Scientist: The target is a bacterial mRNA interferase: MAEIEIWRGDIVLVDLSGALGGEKKNDASIGARPCVVVQNDGGNRASPLTIVAPLNDAKQYKGYPTQVQVTPQDGVQKDCIVDCGHLRNIDRDARIQKWLGRLSAAAMTRVNEALKASLGL

The starting binder is an antibody Fv: VH: QVQLVQSGAEVKKPGSSVKVSCKASGYTFTDYNINWVRQAPGQGLEWMGEIIPALGITYYNEKFKAKATITADKSTSTAYMELSSLRSEDTAVYYCARNLSKPFDAFGYWGQGTTVTVSS VL: DIQMTQSPSSLSASVGDRVTITCRASQDIIRFLNWYQQKPGKAPKLLIYYTKKLQSGVPSRFSGSGSGTDFTFTISSLQPEDIATYFCQQNGGLSITFGGGTKVEIK

Computed backbone of the complex, before any changes:
């Protein structure tokens, strides 16, 4: 079976079971966590791992430079936040359950700035 | 070899309900997703919804959200779809289908279909 | 929802003819477009996924192309066993939608 590729900016449903302490965990109302793929595509092709930023409920917005507000115009199902403050390295095959869409180029530009803030770059 | 075997044809009266089964074999049930697709007589294909059995998560086509309830039983490797408050326009063939590879929804494997006929 | 406009709705062609079917999506679906064959009384059969990848066991006379919103399915040399209805299907959004189908007959 040929495997179809996951790309940077993809929105994916991730199983974050086994999260500890303050780590981002599954959304109780969904049973998993929607996330945005933020790892560069060279890494996405060369490694079984990728890096994701979780999507949080819009009510969790606190104005942090690591939070990006997104709307259905950006490719998400409802108003929510890309949380670049809680990045997660994950095994693609083990944790990604469903491809949900792709974030708009405009939203990814804002995500890039939030990632710089998160990582001190 | 991957197989999806569905329950037999049903003839139902308006207002009743029906539960269609889809028993999977030849693969690890929780590694793939099950989708339901209907085809009314002489018509095209309509996606109804998807279940992710590993997590028990469902996604519905909004058109069918009040009509259909999709479930799975991991212990028997069986997916179900229950249709409620049946009307004559619910007469159709109902298919279950498995995605070709997680996480994408190209449907590589199909059940044989279950004909549900709703008549008074 | 992403609407899929498939054309033509039916066609007749001779054995050996090149057959072309098109689908247009109402919005950009990248390459998330799949093609199915359905014979009367049977379940659909996946022929092509991700625009142009051939499913295992599918003859090479079947092919697909396109990207974004415009997609094409081709049978390079129509055979008698290719009499069927063909459907496109997008998986480039949260919902799944199928094209209206193209009934292919032999003259």
């Amino acid at each position: 079976m040929a495997e179809i590729e996951i790309w940077r900016g993809d929105i994916v449903l991730v199983d974050l079971s086994g999260a500890l302490g303050g780590e981002k965990k599954n959304d109780a109302s969904i049973g998993a966590r929607p996330c945005v793929v933020v790892q560069n595509d060279g890494g996405n092709r060369a490694s079984p791992l990728t890096i994701v930023a979780p999507l949080n409920d819009a009510k969790q917005y606190k104005g942090y430079p690591t939070q990006v507000q997104v709307t259905p115009q950006d490719g998400v199902q409802k108003d929510c936040i890309v949380d670049c403050g809680h990045l997660r390295n994950i095994d693609r095959d083990a944790r990604i359950q469903k491809w949900l869409g792709r974030l708009s180029a405009a939203a990814m530009t804002r995500v890039n700035e939030a990632l710089k803030a998160s990582l001190g770059l | 070899q991957v197989q999806l075997v569905q329950s037999g044809a049903e003839v139902k009266k308006p207002g009743s309900s029906v539960k269609v089964s889809c028993k999977a074999s030849g693969y690890t049930f929780t590694d793939y997703n099950i989708n339901w697709v209907r085809q009314a007589p002489g018509q095209g294909l309509e996606w109804m919804g998807e279940i992710i059995p590993a997590l028990g998560i469902t996604y519905y086509n909004e058109k069918f959200k009040a009509k259909a309830t999709i479930t799975a039983d991991k212990s028997t490797s069986t997916a179900y779809m229950e249709l409620s408050s049946l009307r004559s326009e619910d007469t159709a063939v109902y298919y279950c289908a498995r995605n070709l590879s997680k996480p994408f929804d190209a449907f590589g494997y199909w059940g044989q279909g279950t004909t549900v006929t709703v008549s008074s | 929802d992403i609407q899929m406009t498939q054309s033509p709705s039916s066609l007749s062609a001779s054995v050996g003819d090149r057959v072309t079917i098109t689908c247009r999506a109402s919005q950009d679906i990248i390459r998330f477009l799949n093609w199915y064959q359905q014979k009367p009384g049977k379940a659909p059969k996946l022929l092509i996924y991700y625009t142009k990848k051939l499913q295992s066991g599918v003859p090479s006379r079947f092919s697909g192309s396109g990207s974004g919103t415009d997609f094409t399915f081709t049978i390079s040399s129509l055979q008698p066993e290719d009499i069927a209805t063909y459907f496109c299907q997008q998986n480039g959004g949260l919902s799944i939608t199928f094209g209206g189908g193209t009934k292919v007959e032999i003259k």

Where do they meet?

Colleague: Mainly along the target strand from Q97 to L100, and at I4 and I6 near its N-terminus. Target residues have no prefix, while H: and L: mark the antibody's heavy and light chains, each numbered sequentially. None of these antibodies has been made or assayed, so all structures and outcomes are predictions.

Scientist: What does H:P103->I do in CDR-H3?

Colleague: It gives a large predicted loss. The proline rests against I96 and K98, and its backbone hydrogen-bonds to that of W99. With isoleucine, no reliable binding pose emerges. Proline's rigid ring may help shape the loop in this sequence context.

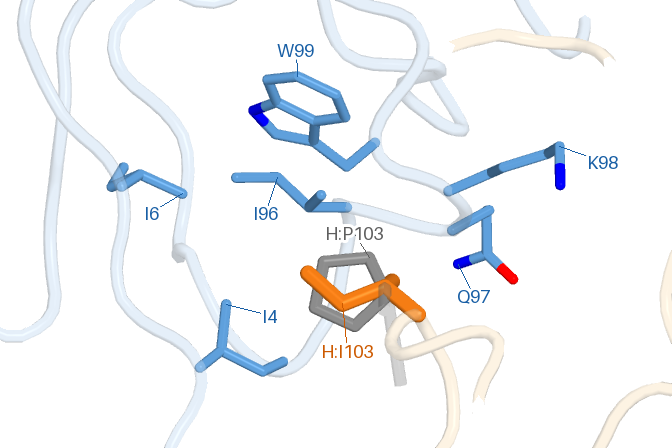
H:P103->I near I96, K98 and W99, with the old side chain gray, the new one orange and target residues blue. Dashes in these pictures mark polar contacts in a single prediction; only those that persist from model to model count as bonds in the text.

Scientist: And with a CDR-L1 mutation added, H:P103->I/L:I30->D?

Colleague: Again the predicted loss is large. L:I30 lies against R102, where aspartate could in principle pair with the positive charge, but the antibody's placement is uncertain and there is no sign of rescue.

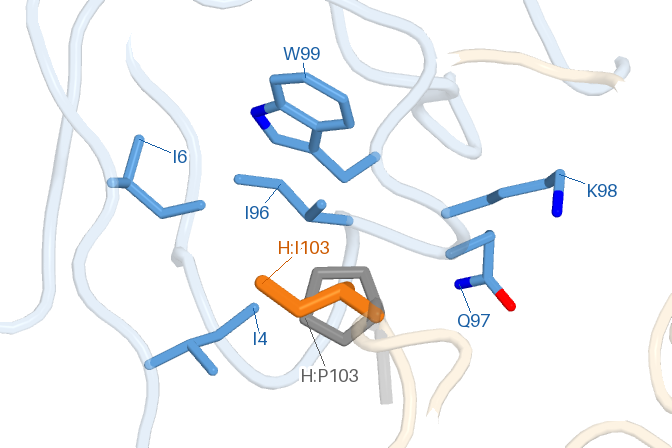
H:P103->I with target I4, I6 and I96 to W99.

Scientist: What about H:R98->Y, at the base of CDR-H3?

Colleague: A large loss is predicted. The arginine has no consistent target contact, so contacts don't explain why this variant lacks a dependable pose. Perhaps it supports the loop from within the antibody.

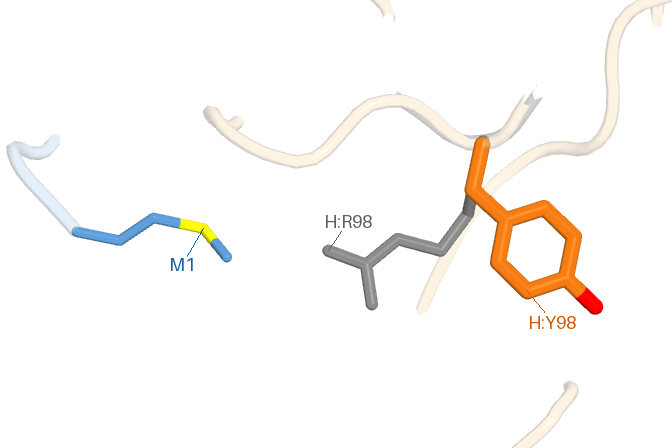
H:R98->Y overlaid on the parent's pose, with target M1.

Scientist: How does H:I52->D/H:I57->Y fare in CDR-H2?

Colleague: It brings a large predicted loss. H:I52 sits against Q97 and K98, and H:I57 against G31, whereas the variant cannot be placed with confidence. Burying aspartate where a hydrophobic side chain fits may be costly, though this pair doesn't separate the mutations.

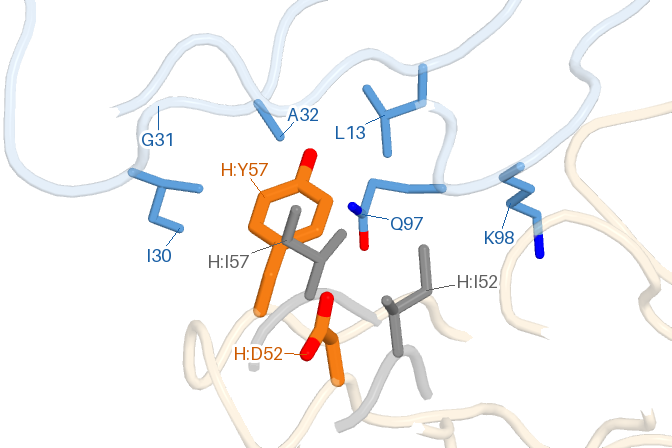
H:I52->D/H:I57->Y near G31, Q97 and K98.

Scientist: Suppose neighbors in CDR-H3 change together, H:P103->I/H:F104->Y?

Colleague: That is a predicted gain, and it becomes the parent sequence. H:I103 trades proline's contacts with I96, K98 and W99 for I4, E5 and I6. H:Y104 keeps only I4 of phenylalanine's I4, I6 and W99, and CDR-H2 gives up some packing. Isoleucine seems to take over part of the hydrophobic patch, perhaps helped by the more polar ring beside it. Since H:P103->I alone does poorly, its effect depends on its neighbor.

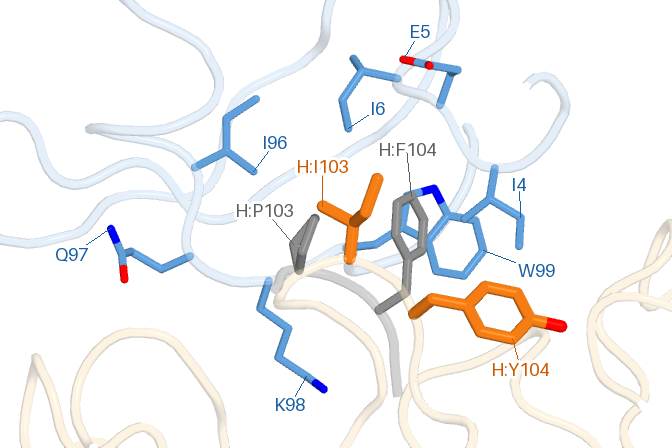
H:P103->I/H:F104->Y beside I4, E5, I6 and W99.

Scientist: From that parent, what happens with H:L55->K/L:K52->Y?

Colleague: The variant shows a large predicted loss, with no trustworthy pose. H:L55 in CDR-H2 nestles against A32 and Q97, while L:K52 in CDR-L2 has no stable contact. A charge may suit the leucine's niche poorly, but either mutation could be responsible.

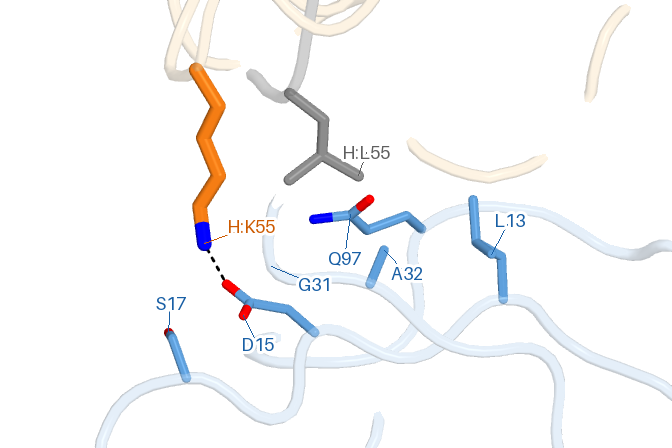
H:L55->K near D15, A32 and Q97.

Scientist: And smaller side chains, H:I52->T/H:Y104->V?

Colleague: Predicted binding suffers a large loss. In the parent, H:I52 leans on K98 and H:Y104 on I4. Shorter replacements might leave gaps, although the variant's pose is too uncertain to show that.

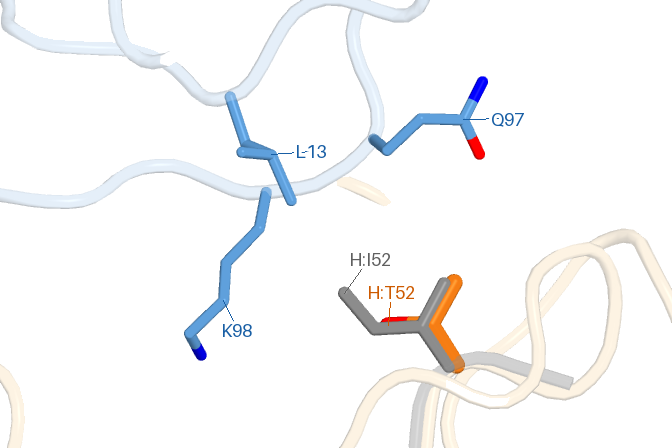
H:I52->T overlaid on the parent's pose, near L13, Q97 and K98.

Scientist: What about larger ones in CDR-H2, H:E50->W/H:I52->Y?

Colleague: Those also give a large predicted loss, and no clear pose. H:E50 forms a salt bridge with K98, which tryptophan cannot do. The rings may also crowd the lysine where H:I52 normally meets it.

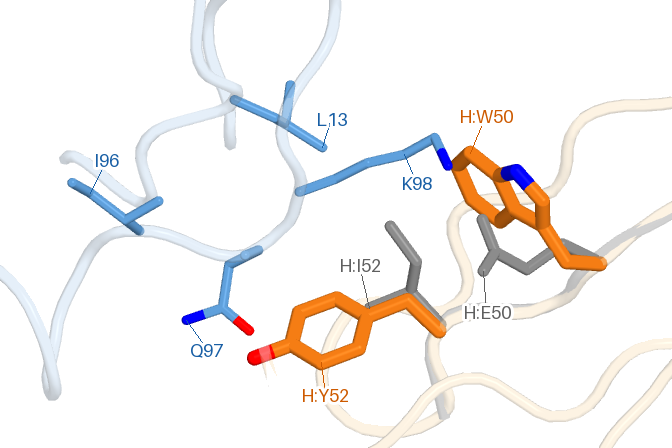
H:E50->W/H:I52->Y overlaid on the parent's pose, around Q97 and K98.

Scientist: What does H:Y104->F/L:G92->F do?

Colleague: The result is a large predicted loss. H:F104 still meets I4, but H:K102 leaves Q97 for the backbone of D93, and H:I52 loses K98. In CDR-L3, glycine grazes W99, while its replacement finds no lasting contact. This variant restores the H:I103 and H:F104 pairing that fares poorly in the starting sequence, though the light-chain mutation may contribute too.

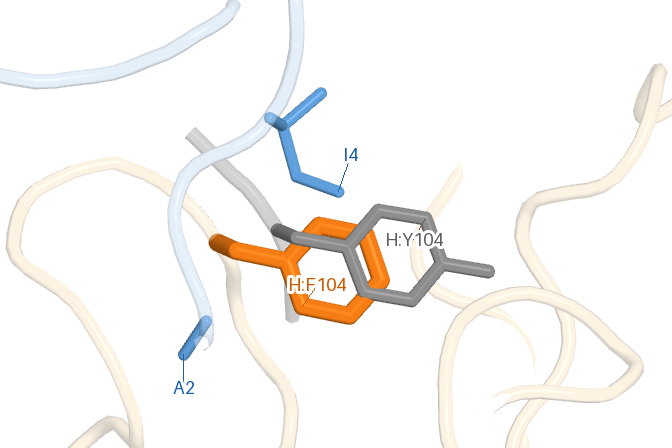
H:Y104->F beside A2 and I4.

Scientist: How about L:K52->S/L:L94->I?

Colleague: This pair yields a predicted gain and is carried forward. Neither residue at L:52 holds a target contact, and L:I94 in CDR-L3 touches Q77, K98 and L100 just as leucine does. The contacts don't explain the gain or show which mutation supplies it.

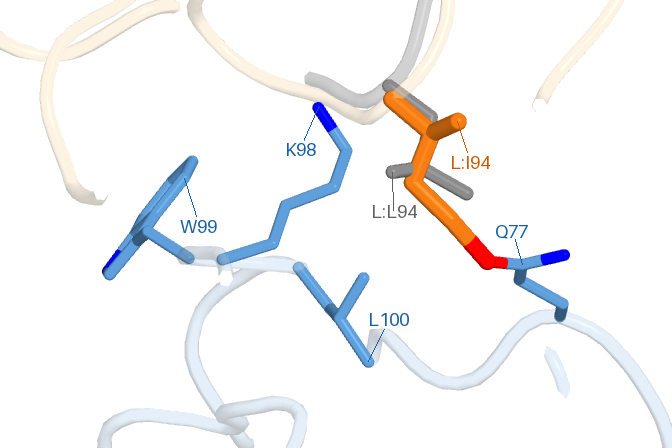
L:L94->I with Q77, K98 and L100.

Scientist: And H:I57->Y on its own?

Colleague: A gain is predicted, making this the parent sequence. Isoleucine here only brushes A32, whereas tyrosine lies against the target loop at S29 and I30. Its longer reach probably adds useful packing. That points to H:I52->D as the trouble in the earlier pair, although the background differs.

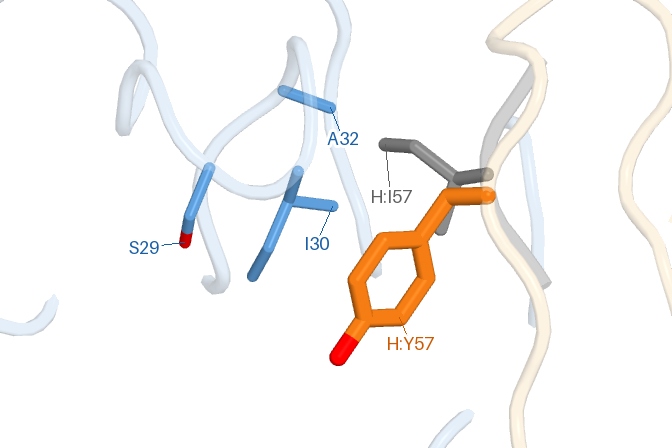
H:I57->Y beside S29, I30 and A32.

Scientist: What comes of H:N33->I/H:L55->F?

Colleague: A large predicted loss. H:N33 in CDR-H1 hydrogen-bonds to the Q97 backbone, and isoleucine, lacking a polar group, instead rests on K98. H:F55 adds D15 to leucine's A32 and Q97 contacts, but the pose moves and H:K102 loses its hydrogen bond to Q97. Packing at S29 and L13 also goes. The new contacts apparently cannot make up for all this.

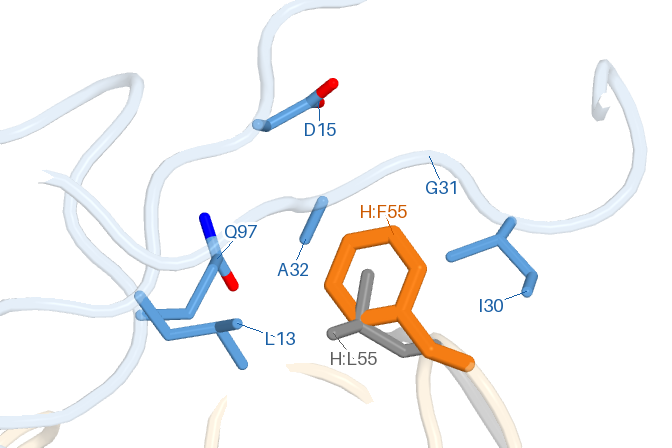
H:L55->F near D15, A32 and Q97.

Scientist: What about L:G93->M in CDR-L3?

Colleague: It gives a predicted loss, though a less severe one. Glycine skims W99 and L100, methionine skims only W99, and H:Y59 loses L13. The added bulk seems to find no pocket.

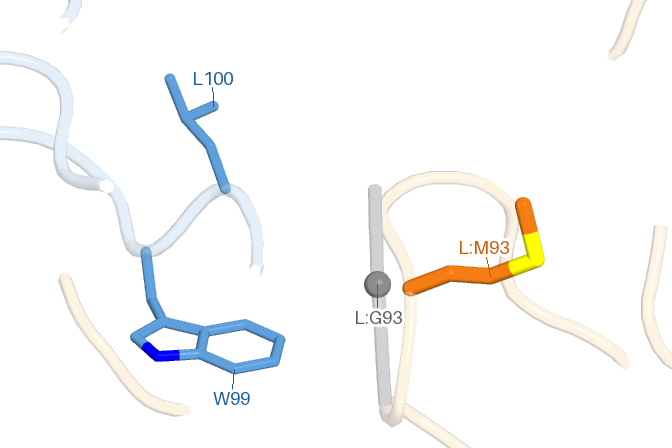
L:G93->M beside W99 and L100.

Scientist: And H:E50->D, which keeps the charge?

Colleague: The predicted loss is large. Aspartate keeps the K98 salt bridge, but H:N33 loses the Q97 backbone, H:L55 loses A32 and H:Y57 loses S29. Reaching the lysine with a shorter side chain may pull the surrounding loops out of position.

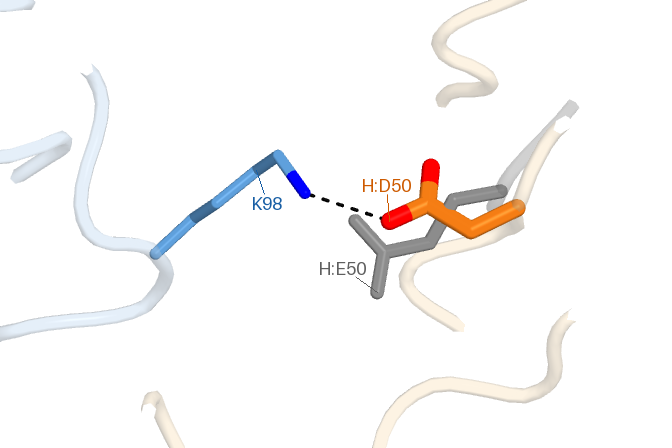
H:E50->D with target K98.

Scientist: How does H:Y59->R/L:G92->N compare with the parent sequence?

Colleague: It comes out as a large predicted loss. H:Y59 in CDR-H2 covers L13, K98 and L100, whereas arginine puts a positive charge near K98, probably repelling it. L:N92 makes only glancing contact with W99 to G101. The antibody shifts, losing its hydrogen bonds to Q97 and its packing at S29. Neither mutation is isolated here.

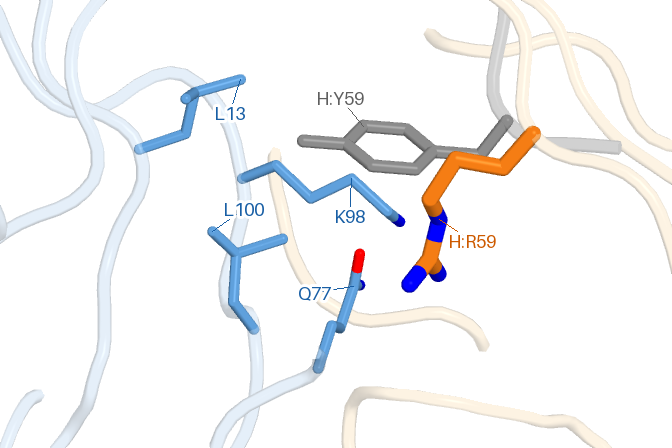
H:Y59->R near L13, K98 and L100.

Scientist: And H:A54->M/H:L100->F, in CDR-H2 and CDR-H3?

Colleague: Together they cause a large predicted loss. Position H:54 only grazes Q97 before and after, and H:100 has no persistent contact either way. H:I103 gains packing along I96 to K98, but H:N33 and H:K102 lose their hydrogen bonds to Q97, and H:Y59 loses L13. The extra bulk may act indirectly by rearranging the loops.

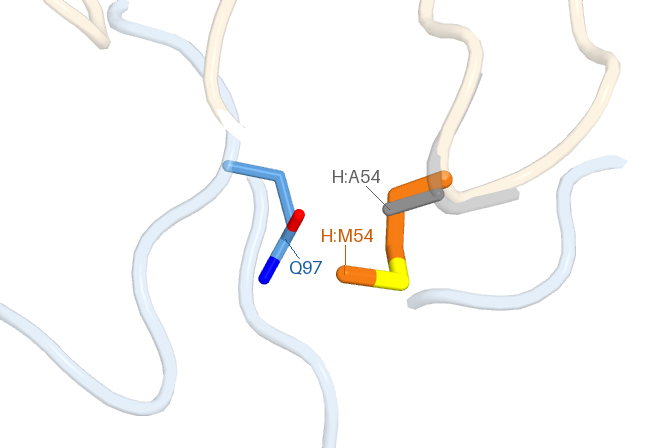
H:A54->M beside Q97.

Scientist: Which design is best overall?

Colleague: The one carrying H:I57->Y/H:P103->I/H:F104->Y/L:K52->S/L:L94->I, with a large predicted gain over the start and a confidently modelled interface: VH: QVQLVQSGAEVKKPGSSVKVSCKASGYTFTDYNINWVRQAPGQGLEWMGEIIPALGYTYYNEKFKAKATITADKSTSTAYMELSSLRSEDTAVYYCARNLSKIYDAFGYWGQGTTVTVSS VL: DIQMTQSPSSLSASVGDRVTITCRASQDIIRFLNWYQQKPGKAPKLLIYYTSKLQSGVPSRFSGSGSGTDFTFTISSLQPEDIATYFCQQNGGISITFGGGTKVEIK

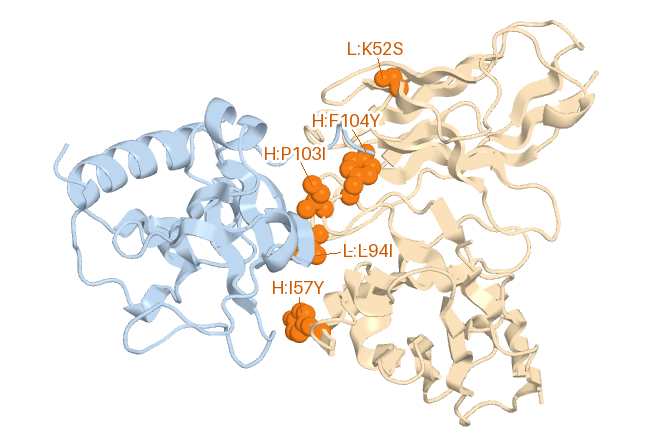
The whole final complex, with the target pale blue, the binder pale orange and side chains that differ from the start as orange spheres.

Scientist: So what does this target want from a binder?

Colleague: The predictions favor an acidic setting for K98, with salt bridges from H:D105 and H:E50, where glutamate is preferred to aspartate. H:I52, H:Y59 and L:I94 pack around that lysine. Next to it, Q97 takes hydrogen bonds from H:N33 and H:K102 and nonpolar contact from H:L55.

They also favor hydrophobic cover for I4, I6 and W99, supplied by H:I103 paired with H:Y104 and by the rings of L:F32 and L:Y50. At the edges, tyrosine at H:57 reaches S29 and I30, and L:K53 pairs with E3.

They disfavor H:I103 beside H:F104, and replacing H:R98 with tyrosine. Largely on the evidence of paired mutations, they also argue against positive charge near K98, replacing H:I52, enlarging L:G92 or L:G93, and trading the Q97 hydrogen bonds for extra packing.